Antibody Fv design against an immunoglobulin V-set domain

This site asks an antibody to cover a largely nonpolar patch of strands while also pairing with the charged side chains around it, including a cluster of glutamates. It lies on an immunoglobulin V-set domain-containing protein from the fish group Percomorphaceae. All structures and binding effects described here are computed, and none comes from a laboratory measurement.

Target sequence: MQSKDVVQVTWHKVLPDREETLASYTSRYGKRVNPAFKDKVGFTDAGLQNSSIFIRNVTEEDEGCYLCLFNADPEGALTGKTCLQVYGKNQPTSHKLC

Starting Fv: VH: QVQLVQSGAEVKKPGSSVKVSCKASGYRFEFFDINWVRQAPGQGLEWMGWIFPFNGNTYYNPKFKGRVTITADKSTSTAYMELSSLRSEDTAVYYCARRYGVSGMDYWGQGTTVTVSS VL: DIVMTQSPDSLAVSLGERATINCRSSQSLVGSSGNNRLEWYQQKPGQPPKLLIYKASTRASGVPDRFSGSGSGTDFTLTISSLQAEDVAVYYCFHHFNNPRTFGGGTKVEIK

Predicted complex (target, then binder):
Amino acid sequence: MQSKDVVQVTWHKVLPDREETLASYTSRYGKRVNPAFKDKVGFTDAGLQNSSIFIRNVTEEDEGCYLCLFNADPEGALTGKTCLQVYGKNQPTSHKLC
Amino acid sequence: QVQLVQSGAEVKKPGSSVKVSCKASGYRFEFFDINWVRQAPGQGLEWMGWIFPFNGNTYYNPKFKGRVTITADKSTSTAYMELSSLRSEDTAVYYCARRYGVSGMDYWGQGTTVTVSS
Amino acid sequence: DIVMTQSPDSLAVSLGERATINCRSSQSLVGSSGNNRLEWYQQKPGQPPKLLIYKASTRASGVPDRFSGSGSGTDFTLTISSLQAEDVAVYYCFHHFNNPRTFGGGTKVEIK
Repeated sequence: MQSKDVVQVTWHKVLPDREETLASYTSRYGKRVNPAFKDKVGFTDAGLQNSSIFIRNVTEEDEGCYLCLFNADPEGALTGKTCLQVYGKNQPTSHKLC
Repeated sequence: QVQLVQSGAEVKKPGSSVKVSCKASGYRFEFFDINWVRQAPGQGLEWMGWIFPFNGNTYYNPKFKGRVTITADKSTSTAYMELSSLRSEDTAVYYCARRYGVSGMDYWGQGTTVTVSS
Repeated sequence: DIVMTQSPDSLAVSLGERATINCRSSQSLVGSSGNNRLEWYQQKPGQPPKLLIYKASTRASGVPDRFSGSGSGTDFTLTISSLQAEDVAVYYCFHHFNNPRTFGGGTKVEIK
């Protein structure tokens, strides 16, 4: 994540039977957000080597686990994980992904 | 194939403890809650608690007053429920079930019969 | 604790007819998304429960479309539009709005 050799980052939401892409950030094509999540996902403005995203306006529908897949030259694929649990009325308003 | 396989039936004396295992396969164990639910003979379903194996967080139904301990071992994809200070009214079938967020408890173990008698 | 009250306790329905099961919660189950944290489970004798409906109205994978859920807030209904022999079971509502999570008392459905 902090390597200047990072070529691509993709962010995914884990679902019961699949993983769904939320966004990507590549050195070649820049930031891309899956249109299905355009109102839900925001980027931190820290460039590709330090990029992360956050989930805004967290609700119970956002509960689950999220993966960040980093493709770094020459290290190859690296994976980060974070999980959000949401119950009751006491929940964060946003959730930063790796 | 998602599967939850529970340990075998147990016969216990009052005052003792029981530990039921629930071995998961076919999915990424750490990302799903494991819930424990019991059912006394001829009775309805009773929620006991859950564990989130990713971070080890638990929540227990206060009805059990600290007699329940739920644990998980990510290396073996196995959850455990231990019930202490057993009473005859703890005689029941004990189920584990996985849950992902708002999607419900979609896969259940086969159940473990625990009989508490003197 | 949220109390889940089902009615009726038992129900006898002719094959091919409609079965209607009610569930009432002691407080609203509406989450911040506007969806209800309410589920329906089917249990046949000697079997573990099976998820039928989540978010009050969404059918789980593999559940026949004769099963439907409706309602919001505190009042919920499970409907079996054309009862089949294999639908003889006990049906439970369940909330996961907060902790502890609780089941309703169950509704036994039989063939008349």

Residues are numbered sequentially along each chain, and antibody residues are labelled heavy or light. In the starting model, heavy Phe31, Phe52, Phe54 and Tyr100 cover the surface around target Val14, Pro16, Cys65 and Cys83, while polar light-chain residues meet target Glu60, Glu61 and Glu63. Each mutant is made from, and compared with, the best design so far, called the working design.

Heavy V102T is predicted to leave binding about the same and is not kept. Threonine rests against target Glu60 as the similarly shaped valine does, so this CDR-H3 position seems to tolerate a hydroxyl without profiting from it.

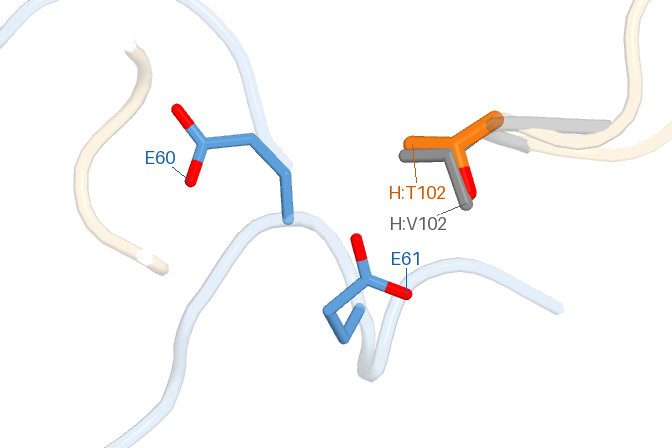
Heavy V102T beside target Glu60 and Glu61, with the old side chain gray, the new one orange and target residues blue. Dashes in these pictures mark polar contacts in a single prediction; the discussion ignores those that don't recur across predictions.

Light F97Y is expected to bind about as well, and phenylalanine stays. In CDR-L3, the backbone hydrogen bond to target Gly88 gives way to a glancing contact with Gly88 and Lys89, at little apparent cost.

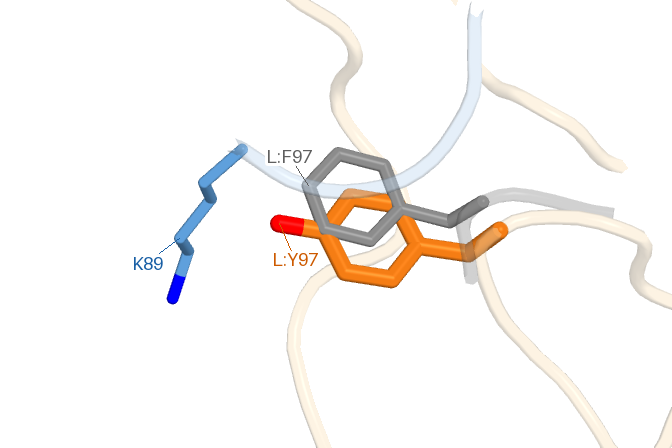
Light F97Y beside target Lys89.

Heavy E30Y with light G31K is predicted to diminish binding. The CDR-H1 tyrosine trades a salt bridge to target Lys81 for a hydrogen bond and packing. The CDR-L1 lysine lies against target Glu60 without forming a salt bridge, and neighbouring light Ser32 loses its hydrogen bonds to that glutamate. Either loss could be responsible.

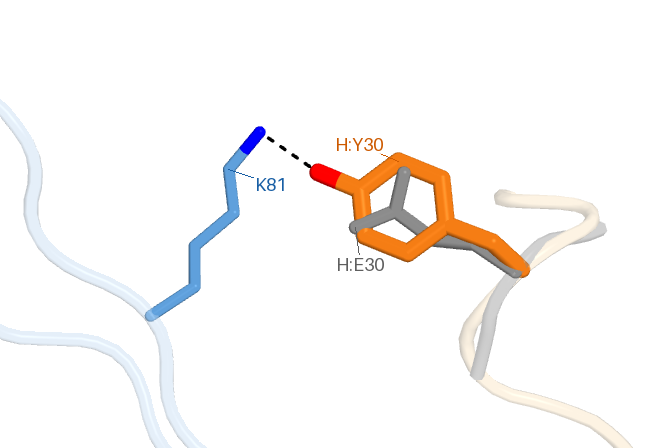
Heavy E30Y beside target Lys81.

Heavy Y100V makes little predicted difference to binding, so tyrosine remains. This CDR-H3 tyrosine hydrogen-bonds to the backbone of target Val14 and Cys65 and nestles against Val14, Leu15, Pro16 and Gly64. Valine retains only the Pro16 contact, while heavy Phe32 picks up target Val14. A smaller hydrophobic group appears sufficient, perhaps with that help.

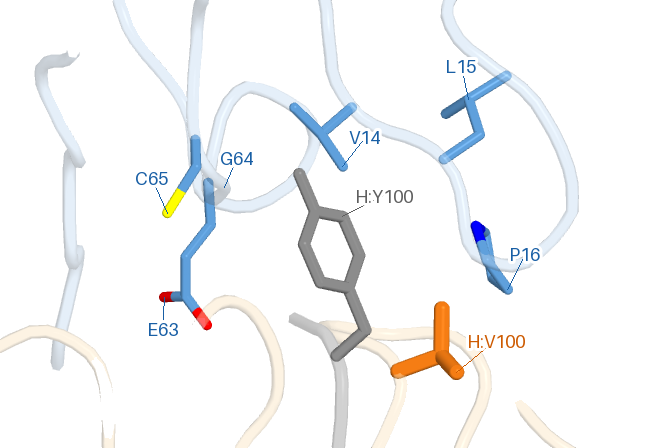
Heavy Y100V among target Val14, Leu15, Pro16, Gly64 and Cys65.

The mutant combining heavy F54Y, N57D and Y100P is expected to be a far weaker binder. It has no reliable modelled pose, so its contacts cannot be read. Proline may distort CDR-H3, or the added polarity in CDR-H2 may suit the surface near target Cys83 and Gln85 poorly.

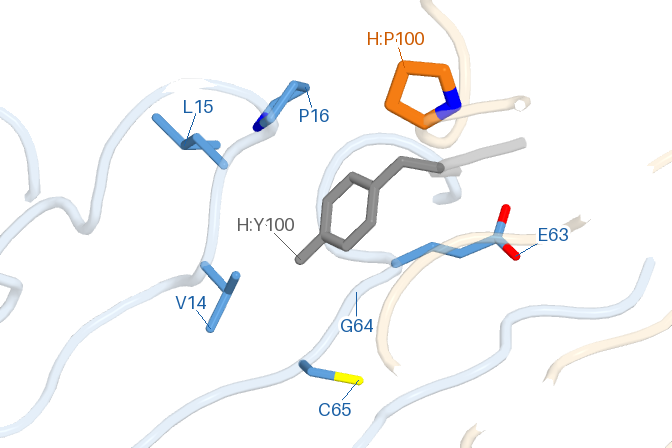
Heavy Y100P with target Val14, Leu15, Pro16 and Cys65.

Heavy F31I with heavy G101K is predicted to bind far worse. The complex cannot be modelled with confidence, which leaves the cause open. Isoleucine removes a CDR-H1 ring that spans target Val14, Cys65, Leu67, Lys81 and Cys83, while lysine may crowd CDR-H3 where glycine only grazes target Glu63.

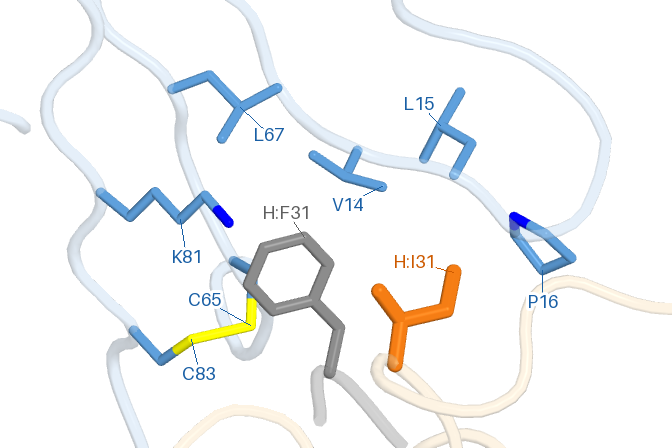
Heavy F31I with target Val14, Cys65, Leu67, Lys81 and Cys83.

Together, light S33Y and K55Q are predicted to diminish binding. Tyrosine leans on target Thr59 and Glu61 but gives up the serine's hydrogen bonds to Glu60. Glutamine reduces the salt bridge with target Glu61 to a hydrogen bond, and light Arg37 switches its salt bridge from target Glu63 to Glu60. Poorer pairing with the acidic cluster is a plausible cause.

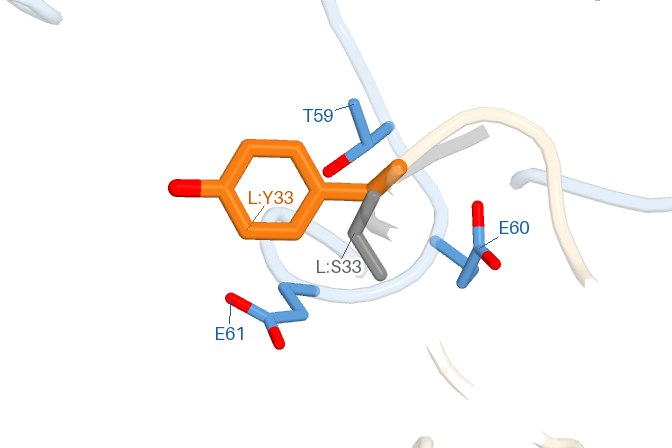
Light S33Y beside target Thr59, Glu60 and Glu61.

Heavy S103R plus light S33R is expected to give a much weaker binder. No dependable pose emerges to explain why. Originally the heavy serine just brushes target Pro16 and the light serine hydrogen-bonds to target Glu60. Arginine may be too bulky at either place, despite the acidic surface facing the light chain.

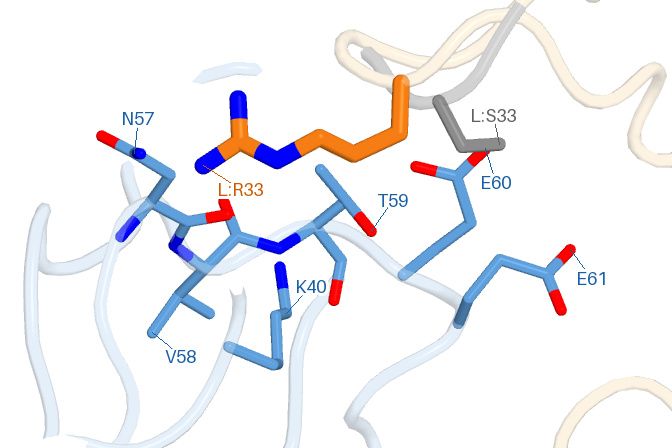
Light S33R, overlaid on the working design's pose, near target Thr59, Glu60 and Glu61.

Light K55R with light R101Q is predicted to boost binding, and both replacements enter the working design. The CDR-L2 arginine preserves the salt bridge to target Glu61 and adds packing against it, and heavy Val102 now reaches that glutamate too. In CDR-L3, an arginine that hardly meets target Tyr87 becomes a glutamine with no lasting target contact. Closer coverage of Glu61 may explain the gain, although neither replacement is tested alone.

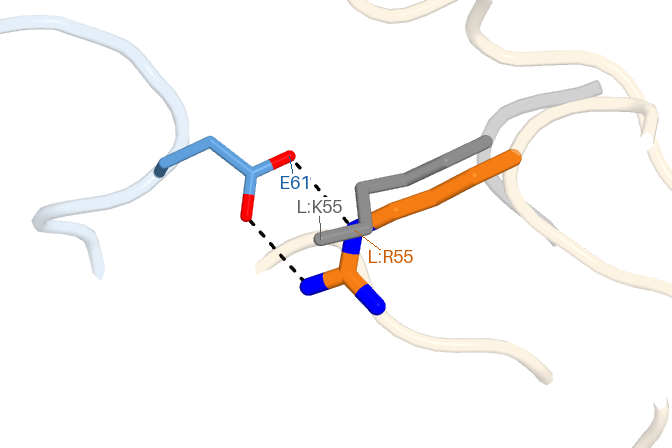
Light K55R beside target Glu61.

The mutant carrying heavy D33N, F54W and Y100F is predicted to bind worse. Asparagine gains hydrogen bonds to target Gln85 and Tyr87, but tryptophan misses target Thr82 while keeping Lys81 and Cys83. Phenylalanine, lacking the hydroxyl, loses the bonds to the target backbone and touches only Leu15 and Pro16. Since valine also lacks those bonds without a penalty, their loss is not a sufficient explanation.

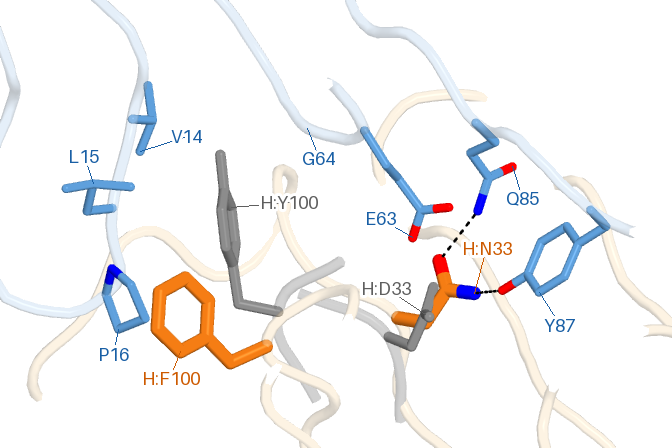
Heavy Y100F and D33N with target Val14, Leu15, Pro16, Gln85 and Tyr87.

Combining heavy F52L and Y100F with light N99E is predicted to diminish binding greatly. Leucine keeps target Cys83 but loses Gln85, phenylalanine again touches only target Leu15 and Pro16, and heavy Phe31 slips off target Lys81 and Cys83. The glutamate, like the asparagine before it, merely skims target Tyr87. Looser packing and extra negative charge could both contribute.

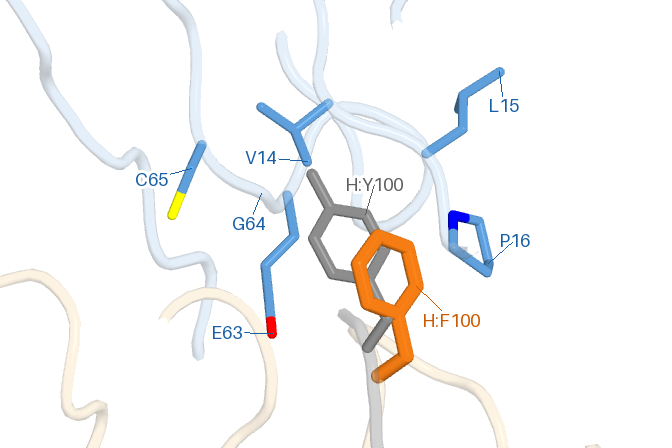
Heavy Y100F among target Val14, Leu15, Pro16 and Cys65.

Heavy Y100R alone is expected to be a far weaker binder. Its placement on the target is uncertain, but a long, charged side chain probably fits poorly where tyrosine meets nonpolar target Val14, Leu15 and Pro16.

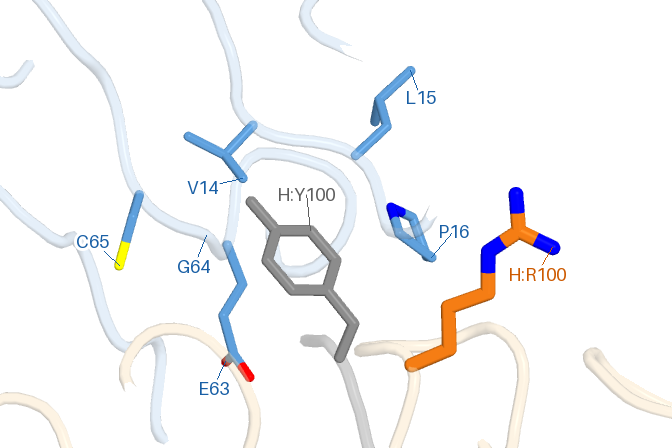
Heavy Y100R with target Val14, Leu15, Pro16 and Glu63.

With heavy Y100G, the Fv is predicted to bind much worse. Glycine scarcely reaches target Pro16 and loses the tyrosine's other contacts, while heavy Phe54 leaves target Thr82 and heavy Val102 leaves target Glu61. Set beside the tolerated valine, this suggests a need for some nonpolar bulk, though glycine may also make the loop too flexible.

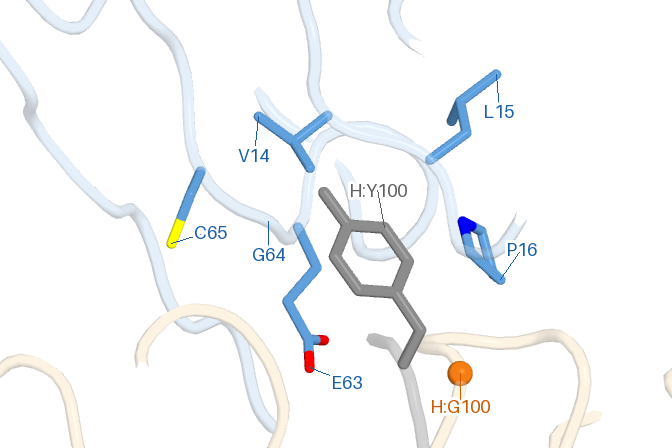
Heavy Y100G with target Val14, Leu15, Pro16 and Cys65.

Heavy F31Y leaves predicted binding essentially unchanged and is not carried forward. Tyrosine loses target Leu67 but still covers Val14, Cys65, Lys81 and Cys83, so either aromatic ring seems to serve.

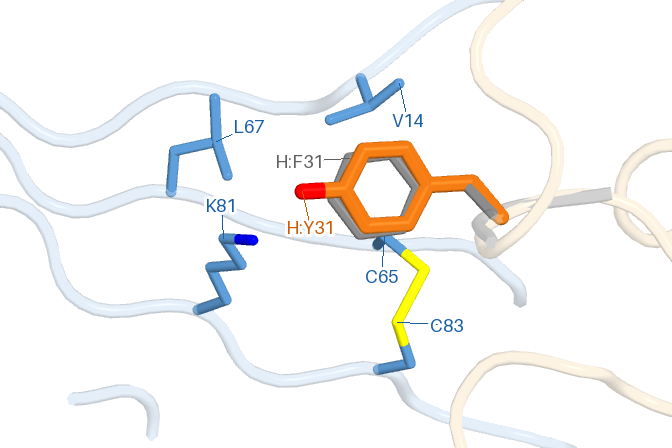
Heavy F31Y among target Val14, Cys65, Leu67, Lys81 and Cys83.

Light G31D is predicted to diminish binding sharply. The mutant yields no trustworthy pose. The glycine sits at the edge of target Glu60, so aspartate may be repelled by the acidic cluster, or a side chain here may disturb CDR-L1, which would also fit the earlier mutant containing lysine.

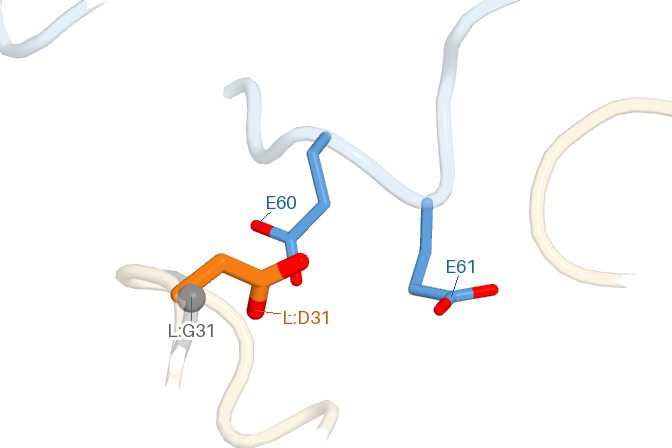
Light G31D, overlaid on the working design's pose, near target Glu60 and Glu61.

Heavy F52L on its own is predicted to bind better and becomes the working design. Leucine keeps the CDR-H2 contacts with target Cys83 and Gln85. Heavy Trp50 now reaches target Gln85 and heavy Phe32 gains target Val14 and Leu15, although heavy Phe31 loses target Cys83 and heavy Tyr100 loses its bond to target Val14. The smaller side chain may let its neighbours settle closer. The earlier predicted loss with F52L therefore probably arises from its companions or from the combination.

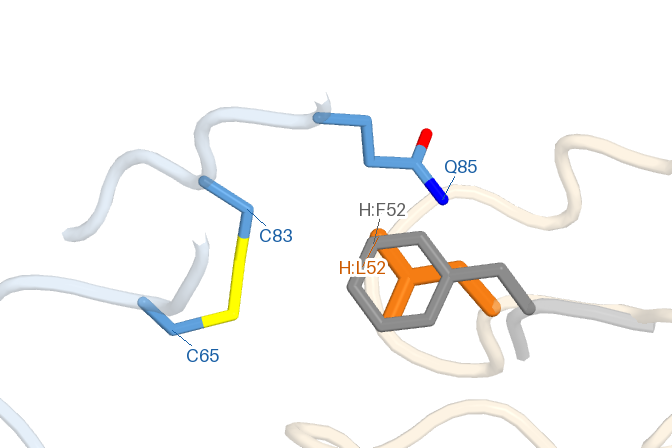
Heavy F52L beside target Cys65, Cys83 and Gln85.

Heavy D33L and F54L with light F97Y are expected to make a stronger binder, and all three are kept. Heavy Leu33 gives up the aspartate's hydrogen bond to target Gln85 and makes only marginal contact. Heavy Leu54 holds target Lys81 and Cys83 but not Thr82, and light Tyr97 keeps the backbone bond to target Gly88 while leaving Lys89. Elsewhere, heavy Arg28 gains hydrogen bonds to the backbone of target Leu15 and Arg18, and heavy Tyr100 regains its bond to target Val14, while heavy Phe32 and Leu52 shed some packing. The replaced residues' own contacts do not explain the gain, which may reflect a reseating of the heavy loops and cannot be assigned to one replacement.

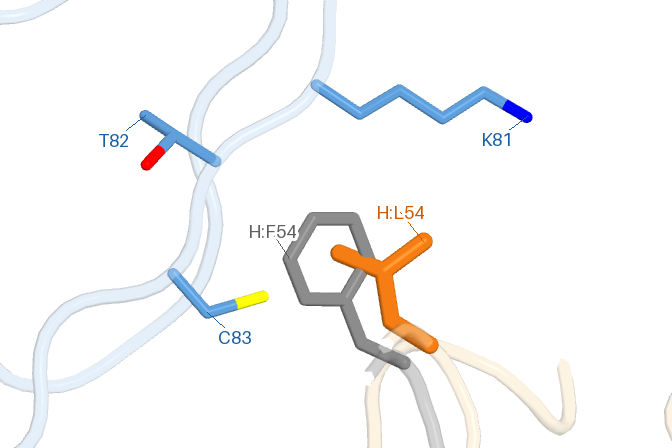
Heavy F54L beside target Lys81, Thr82 and Cys83.

This last mutant is the best design overall and is predicted to bind far better than the starting Fv, with a confidently modelled interface. It carries heavy D33L, F52L and F54L and light K55R, F97Y and R101Q.

Final Fv: VH: QVQLVQSGAEVKKPGSSVKVSCKASGYRFEFFLINWVRQAPGQGLEWMGWILPLNGNTYYNPKFKGRVTITADKSTSTAYMELSSLRSEDTAVYYCARRYGVSGMDYWGQGTTVTVSS VL: DIVMTQSPDSLAVSLGERATINCRSSQSLVGSSGNNRLEWYQQKPGQPPKLLIYRASTRASGVPDRFSGSGSGTDFTLTISSLQAEDVAVYYCFHHYNNPQTFGGGTKVEIK

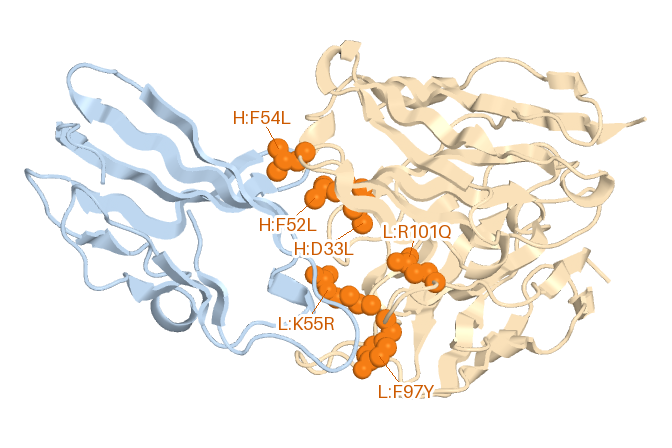
The final complex, with the target pale blue, the antibody pale orange and side chains that differ from the start as orange spheres.

On the nonpolar patch, the predictions favor an aromatic ring at heavy 31 and hydrophobic side chains over target Cys83, with leucine preferred to phenylalanine at heavy 52 and workable at heavy 54. Heavy 100 needs uncharged bulk against target Pro16: tyrosine or valine serves, whereas glycine and arginine should be avoided. At the rim, the best design retains salt bridges from heavy Arg28 to target Glu19 and from heavy Glu30 to target Lys81.

At the acidic cluster, the predictions favor small hydrogen-bonding residues at light 32 and 33 for target Glu60, and arginines at light 37 and 55 for target Glu63 and Glu61. Light 31 is best left as glycine, and aspartate there is strongly disfavored. Positive charge appears useful only where it fits, since mutants that include a new lysine or arginine at light 31, light 33, heavy 101 or heavy 103 are all predicted to bind worse, although none isolates that replacement.